Designing a minibinder for a Desulfovibrio restriction endonuclease subunit S

The binder covers a surface of restriction endonuclease subunit S from Desulfovibrio where helices, strands and loops meet, mixing hydrophobic side chains with polar and charged ones. Every structure and every effect on binding described here comes from computation, with no experiment behind it.

Target sequence: MSFQTRSKVYEQGNAIKKTIYYGHYYITRNKYNELSAFSVKWGDIIISCAGTIGEIYKLPESCENGVINQALMRVRTYKNIDENFFEYYFTGVLKNNVIDQANGTAIRNIPPFKILKAMPIILPSLPEQQEIVRILDRIFAKEQQAREAAENVLQRIDQMKKAILARAFRGELD

Starting binder, 74 residues: FGDFDPTNDEESRRFAWEVLAAARDDRVPDEEGDDVLRKLEAARRHATDPDVRFSVEEAIAVLKFALDLRRARR

Backbone model:
């Protein structure tokens, strides 16, 4: 009697929410083997093609082996393209160009090889790509720190307002 | 899905793009699947522009994949 294990089907929510923990869609191991051409692994990039289109997510090492569904495309970069660099380049340059080309009521459509072909003919060397990633990571980390500080101040102000209102309700302010 | 002239590459491209978007959203009902596939196959046979043929083939592949996954859900 064959043992059945289940394999994850990644969905557009995984790319949109940028998490492997979204979704509970699974298929049998036999079906997974049938769909091996759509399989994903650590380091593969998934891009949403339904719902919020053009959201990109690199699968972390902790990801379950599985397949994409029809609402995703899988991009597996060549070894001369750093995956983190591709994510930044797609988000900053390619996403709007590819999506905006689908004008009017026309269908927005992002095939994987068209995305790769839209990258510049002359790419930075792999070390240069990695340096660009390092710089952008540093910049965005500083932005995140500033955002968190501002949110913390707003949260403190909200807490003060609630305390003042609670005291006023009890008559303690005078 | 509307009617189109499968011998007209522009109409076939628009139909293929419409089907592709719907298939990715899982919006092609089972009862329409065979008819849509027949229309796409006719467009594939008559396509003269290689880019249009590719778009039609992509729509066929994605629609078949979407329907297959829907039926495999357990």
């Amino acid at each position: 009697m064959s043992f059945q294990t289940r394999s994850k089907v990644y969905e557009q929510g995984n790319a949109i929410k940028k998490t492997i923990y979204y979704g509970h869609y699974y298929i049998t191991r036999n079906k997974y083997n049938e769909l091996s051409a759509f399989s994903v692994k650590w380091g593969d990039i998934i891009i949403s093609c339904a719902g919020t289109i053009g959201e990109i997510y690199k699968l972390p090492e902790s990801c379950e082996n599985g397949v994409i569904n029809q609402a995703l495309m899988r991009v597996r970069t060549y070894k001369n393209i750093d995956e983190n660099f591709f994510e930044y380049y797609f988000t900053g340059v390619l996403k709007n160009n590819v999506i905006d080309q689908a004008n009017g009521t026309a269908i927005r459509n992002i095939p994987p090889f068209k995305i790769l072909k839209a990258m510049p003919i002359i790419l930075p060397s792999l070390p240069e790509q990695q340096e660009i990633v390092r710089i952008l990571d540093r910049i965005f980390a500083k932005e995140q720190q500033a955002r968190e500080a501002a949110e913390n101040v707003l949260q403190r102000i909200d807490q003060m307002k609630k305390a003042i209102l609670a005291r006023a309700f009890r008559g303690e302010l005078d | 899905f509307g009617d189109f002239d499968p011998t007209n590459d522009e109409e076939s491209r628009r139909f293929a793009w419409e089907v592709l978007a719907a298939a990715r959203d899982d919006r092609v009902p089972d009862e329409e699947g065979d008819d849509v596939l027949r229309k796409l196959e006719a467009a594939r046979r008559h396509a003269t522009d290689p880019d249009v043929r590719f778009s039609v083939e992509e729509a066929i592949a994605v629609l078949k994949f979407a329907l297959d996954l829907r039926r495999a859900r357990r």

At the start, the binder touches the target mostly through helix 3, while Arg24 reaches over from helix 1. Each design makes one substitution in the current lead, meaning the best design so far.

1. Compared with the starting binder, does the Asp26→Tyr version have improved predicted binding? No, it declines. Asp26 sits in a binder loop and only grazes the target's Gln70, yet with tyrosine there the binder cannot be placed reliably on the target. So faint a contact does not explain the loss, and the starting binder remains the current lead.

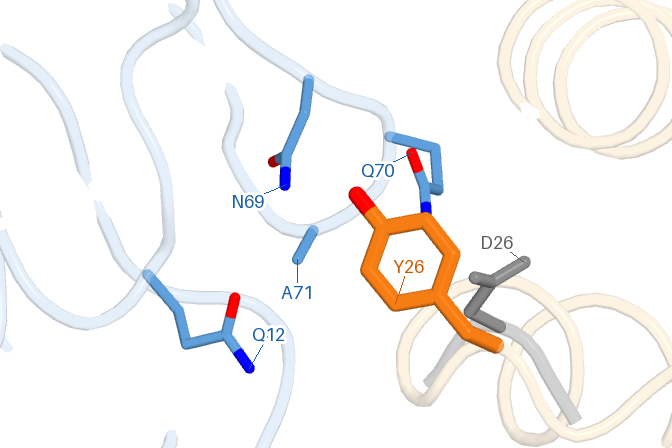
Asp26→Tyr is overlaid on the earlier pose, with the old side chain gray, the new one orange and the target's Gln12, Asn69, Gln70 and Ala71 blue. Dashes in these pictures mark polar contacts in a single prediction; some don't hold up in repeat predictions, and the text doesn't count them.

2. Is Phe65→Leu better, worse or a tie in predicted binding? Far better, and it becomes the current lead. On helix 3, leucine rests against the same target residues as the ring it replaces: Leu35, Phe38, Asn69 and Gln70. Elsewhere, the binder's Arg24 gains hydrogen bonds to the target backbone at Gln70 and Leu72, and its Val62 meets Gln70, although its Ala72 leaves the target's Lys31. The smaller hydrophobic side chain may let the binder settle more snugly.

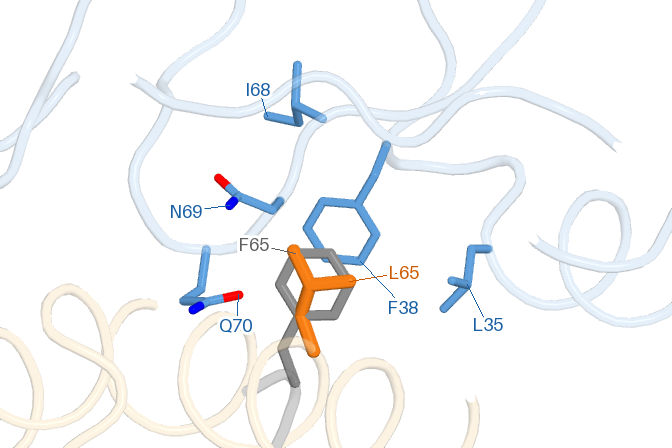
Phe65→Leu is shown among the target's Leu35, Phe38, Ile68, Asn69 and Gln70.

3. Is the Leu65→Asn variant predicted to bind more strongly than the current lead? No, far more weakly. Asparagine still touches the target's Phe38 and adds a hydrogen bond to its Ile68 backbone, but gives up packing with Leu35, Asn69 and Gln70. The binder's Arg24 also trades its bonds to the target backbone at Gln70 and Leu72 for Ile110. A polar amide seems a poor replacement for leucine's hydrophobic surface.

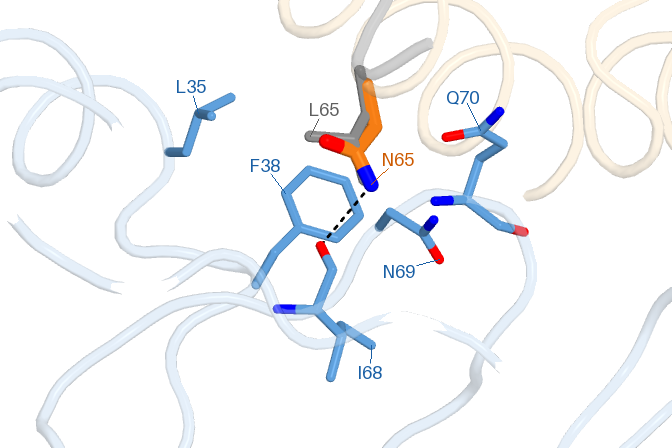
Leu65→Asn appears with the target's Leu35, Phe38, Ile68, Asn69 and Gln70.

4. Does Asp26→Leu improve modelled binding over the current lead? No, it declines sharply. Aspartate's light touch on the target's Gln70 gives way to a complex with no dependable arrangement. Perhaps aspartate supports the shape of the binder's loop in a way that neither leucine nor tyrosine can.

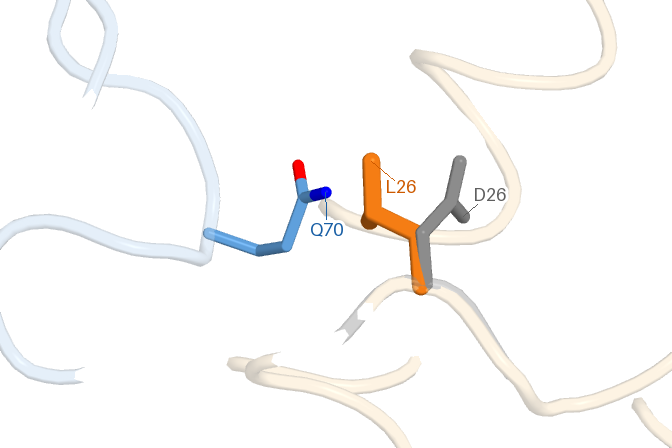
Asp26→Leu is overlaid on the earlier pose beside the target's Gln70.

5. How would you tag predicted binding for Trp17→His: better, worse or tie? A tie, so tryptophan stays. Trp17, on helix 1, has no consistent target partner in the current lead. Histidine lies against the target's Ile107, and the binder's Ala72 regains the target's Lys31, but these contacts apparently add little.

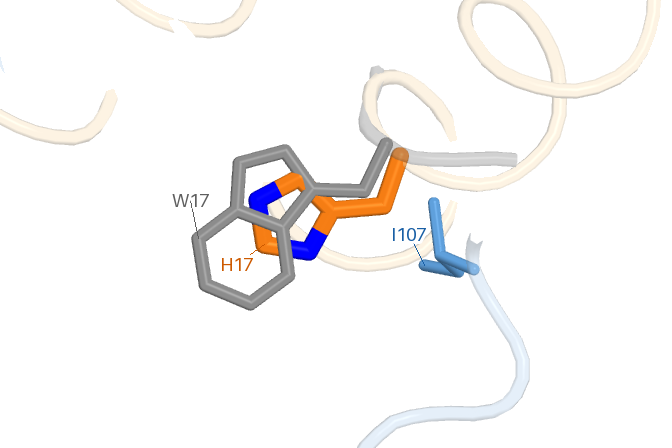
Trp17→His is shown next to the target's Ile107.

6. Is the Asp26→Pro design expected to be a stronger binder than the current lead? No, a much weaker one. Proline loses the loop's brush with the target's Gln70. The binder's Asp68 loses its packing and salt bridge with the target's Lys31, and its Arg24 lets go of the target's Leu72 backbone, despite some new packing from helix 3. Proline restricts the backbone, so this again suggests that loop shape matters.

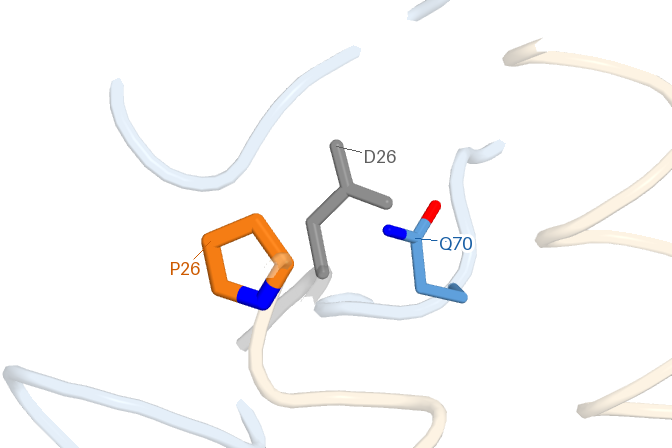
Asp26→Pro is drawn with the target's Gln70.

7. Set against the current lead, does Arg24→Lys improve predicted binding? No, it declines. From helix 1, either side chain lies against the target's Cys49, Gln70 and Asn109, but only arginine hydrogen-bonds to the backbone of Gln70 and Leu72. Since charge and packing partners are preserved, the likely difference is arginine's branched guanidinium group, which can donate hydrogen bonds across a wider span.

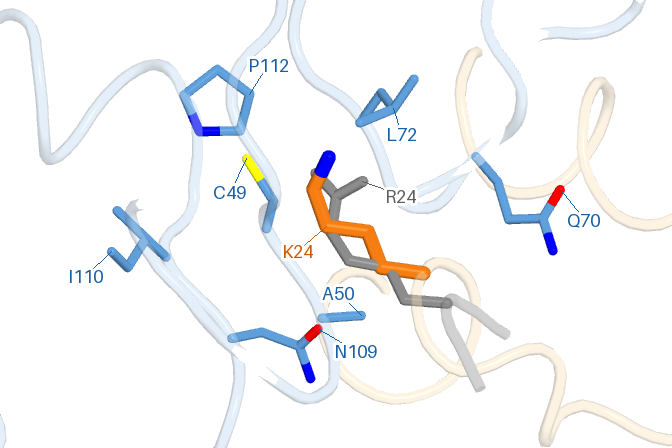
Arg24→Lys is shown with target residues including Cys49, Gln70, Leu72 and Asn109.

8. Is Arg73→Lys computed to bind better, worse or about the same? About the same, and arginine is kept. Near the end of helix 3, Arg73 forms a salt bridge with the target's Glu11 and meets its Tyr25 through packing and a backbone hydrogen bond. Lysine keeps only the packing, and the binder's Arg24 loses its bond to the target's Leu72. These polar contacts appear dispensable here.

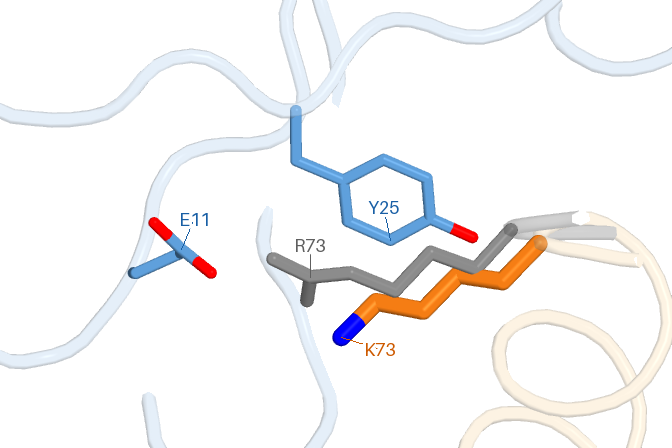
Arg73→Lys appears beside the target's Glu11 and Tyr25.

9. Does Trp17→Phe make a stronger predicted binder than the current lead? No, an equivalent one, and it is not carried forward. Where tryptophan has no lasting contact, phenylalanine just skims the target's Gln101 and Ala102. Together with histidine, this suggests that the position tolerates different aromatic rings.

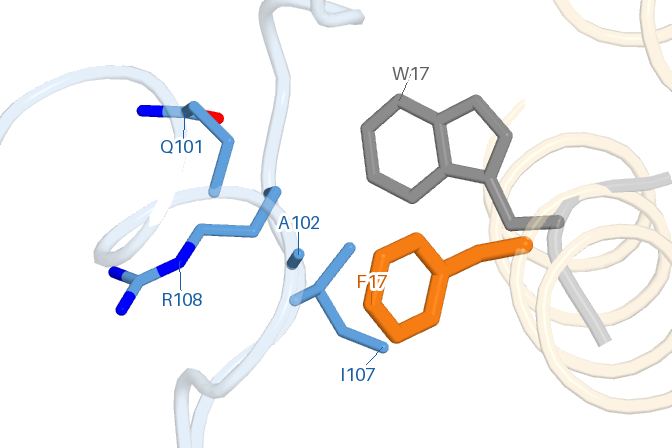
Trp17→Phe is drawn with the target's Gln101, Ala102, Ile107 and Arg108.

10. Does the Arg70→Val version improve on the current lead's computed binding? No, it falls steeply. Arg70, on helix 3, holds no stable contact with the target, yet valine leaves the binder's placement uncertain. The contacts offer no explanation, though valine's branching near the backbone could unsettle the helix.

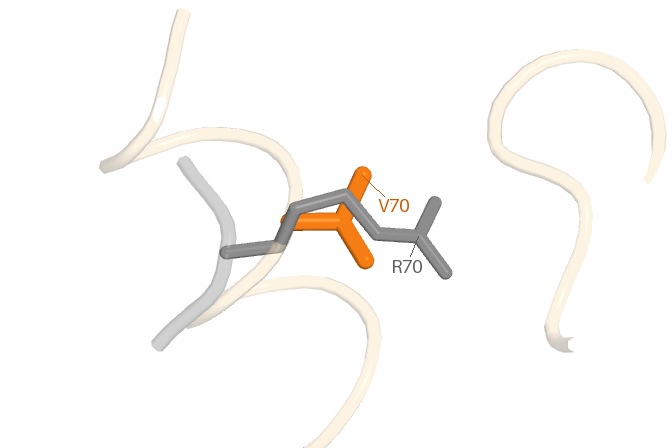
Arg70→Val is overlaid on the earlier pose, with no target residue near enough to draw.

11. Better, worse or tie: where does predicted binding land for Phe54→Glu? Better, and this design, which also carries Leu65, becomes the current lead. Phenylalanine on helix 3 leans on the target's Phe113, whereas glutamate finds no regular partner, so direct contacts do not account for the gain. A negative charge may suit the neighbourhood of the target's Lys114.

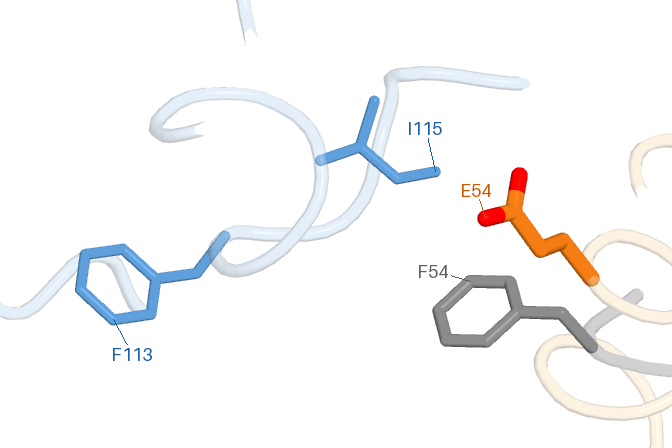
Phe54→Glu is shown near the target's Phe113 and Ile115.

12. Is the Leu65→Gln variant modelled as a stronger binder than the current lead? No, a far weaker one. Glutamine stays against the target's Phe38 and Gln70 and hydrogen-bonds to the backbone of Ile68 and Asn69, but loses packing with Leu35 and Asn69. The binder's Val62 also parts from the target's Gln70. As with asparagine, new hydrogen bonds seem unable to repay lost hydrophobic contact.

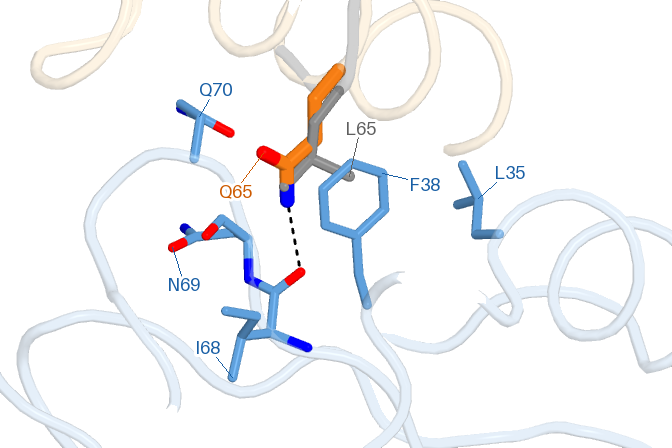
Leu65→Gln appears among the target's Leu35, Phe38, Ile68, Asn69 and Gln70.

13. Compared with the current lead, does Ala23→Leu improve predicted binding? No, it declines greatly. At this helix 1 position, alanine and leucine alike only brush the target's Gln70, and the binder's Arg73 loses its backbone hydrogen bond to the target's Tyr25. That bond also disappears at no clear cost with Arg73→Lys, so the cause may instead be poorly tolerated bulk.

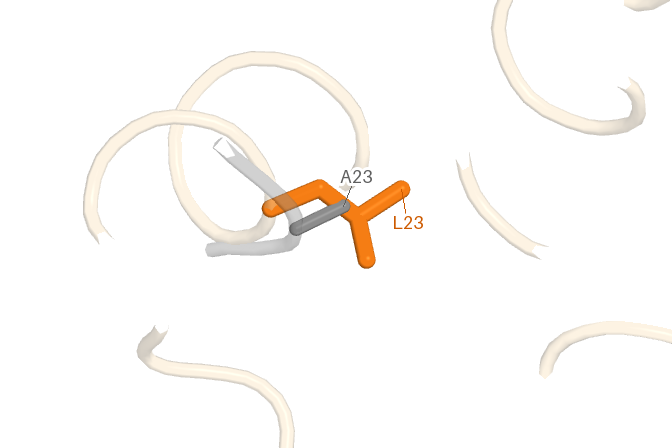
Ala23→Leu is shown with no target residue close enough to draw.

14. Would you tag Ala23→Asn better, worse or a tie for expected binding? Worse. Asparagine turns alanine's glancing contact with the target's Gln70 into packing, and the binder's Asp26 gains a hydrogen bond to the same residue. The binder's Arg73 again loses its bond to the target's Tyr25. Both larger replacements fall behind, which suggests that small size matters here.

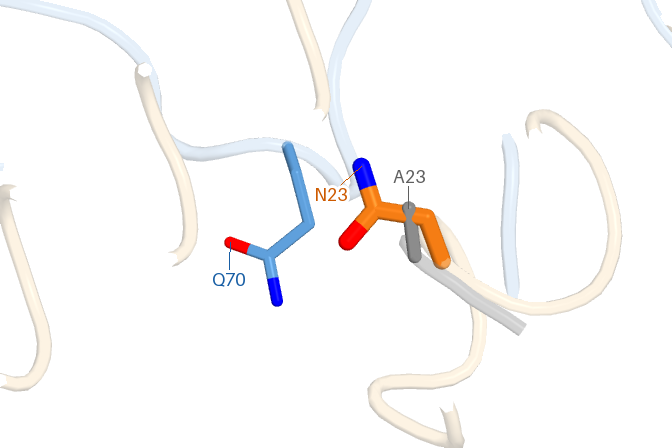
Ala23→Asn is drawn beside the target's Gln70.

15. Is Asp68→Ile predicted to give a stronger binder than the current lead? No, a much weaker one. In this lead, Asp68 on helix 3 only lightly touches the target's Lys31 and Leu35, while isoleucine packs against them. Aspartate forms a salt bridge with Lys31 in earlier leads, so its charge may be worth more than the added packing.

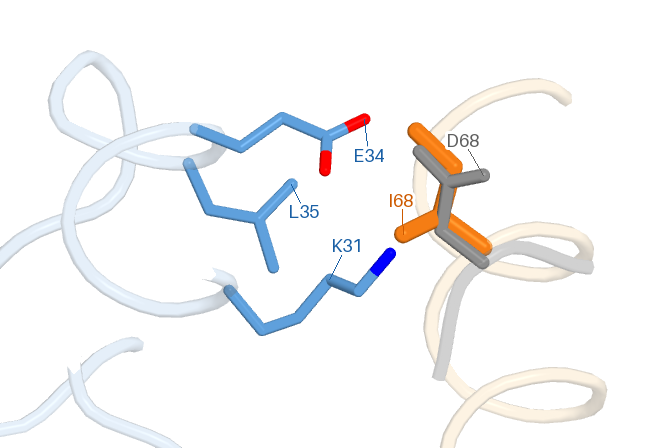
Asp68→Ile is shown with the target's Lys31, Glu34 and Leu35.

16. Does Glu58→Tyr improve modelled binding over the current lead? Yes, it improves, and this design takes the lead. Glutamate on helix 3 scarcely reaches the target's Pro112, whereas tyrosine lies along Asn109, Ile110, Pro111 and Pro112. The binder's Arg24 adds packing with the target's Arg108 and a hydrogen bond to its backbone, while the binder's Trp17 shifts from a contact with the target's Ile107 to Asn109. Aromatic rings stack well on prolines, which plausibly contributes.

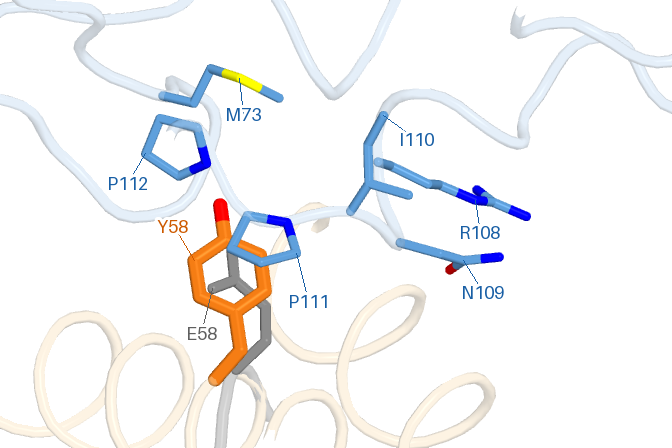
Glu58→Tyr appears with the target's Met73 and the stretch from Arg108 to Pro112.

17. Is predicted binding better, worse or tied with Leu20→Phe? Far worse, so leucine stays. On helix 1, leucine rests on the target's Asn109, while phenylalanine meets Pro111 instead. The binder's Trp17 picks up the target's Asn103 and Gly104. Its Arg24 swaps packing on the target's Cys49 for a backbone hydrogen bond there and loses its bonds to Gln70 and Leu72. The larger ring probably displaces this arginine.

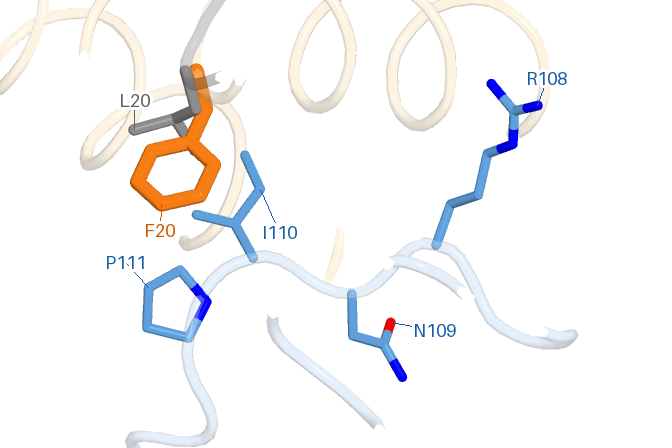
Leu20→Phe is shown with the target's Arg108, Asn109, Ile110 and Pro111.

The best design overall is design 16, which combines Phe65→Leu, Phe54→Glu and Glu58→Tyr. Its predicted binding is far better than that of the starting binder, and its interface is modelled with confidence.

Final sequence: FGDFDPTNDEESRRFAWEVLAAARDDRVPDEEGDDVLRKLEAARRHATDPDVRESVEYAIAVLKLALDLRRARR

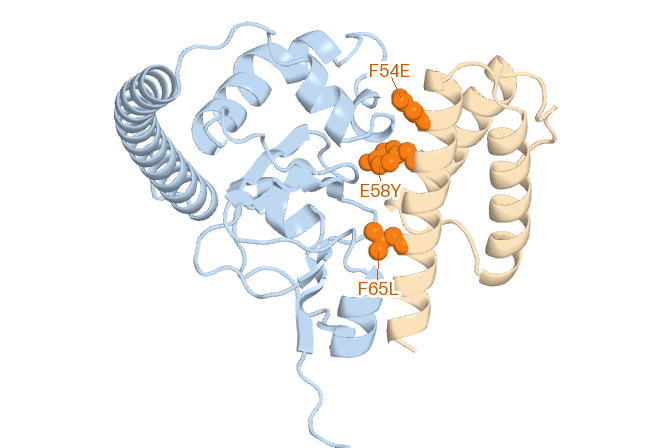
The whole final complex shows the target in pale blue and the binder in pale orange, with the substituted Glu54, Tyr58 and Leu65 as orange spheres.

Against this target, the predictions favor an interface carried by the binder's helix 3 and supported by helix 1. Position 65 prefers a medium-sized hydrophobic side chain, leucine, against the target's Leu35 and Phe38. Position 58 benefits from tyrosine along the target's Asn109 to Pro112, and position 24 from an arginine that reaches the target backbone at Gln70, Leu72 and Arg108. Acidic side chains suit binder positions 54 and 68, which in the final model form salt bridges with the target's Lys114 and Lys31, respectively. Binder positions 17 and 73 accept the conservative substitutions tried.

The predictions argue against polar amides at binder position 65, isoleucine at 68, and larger side chains at 20 and 23. They also favor keeping the binder's Asp26 and Arg70, even though these hardly meet the target. Judge each new contact alongside what the rest of the interface gives up, because added packing or hydrogen bonds often accompany weaker predicted binding here.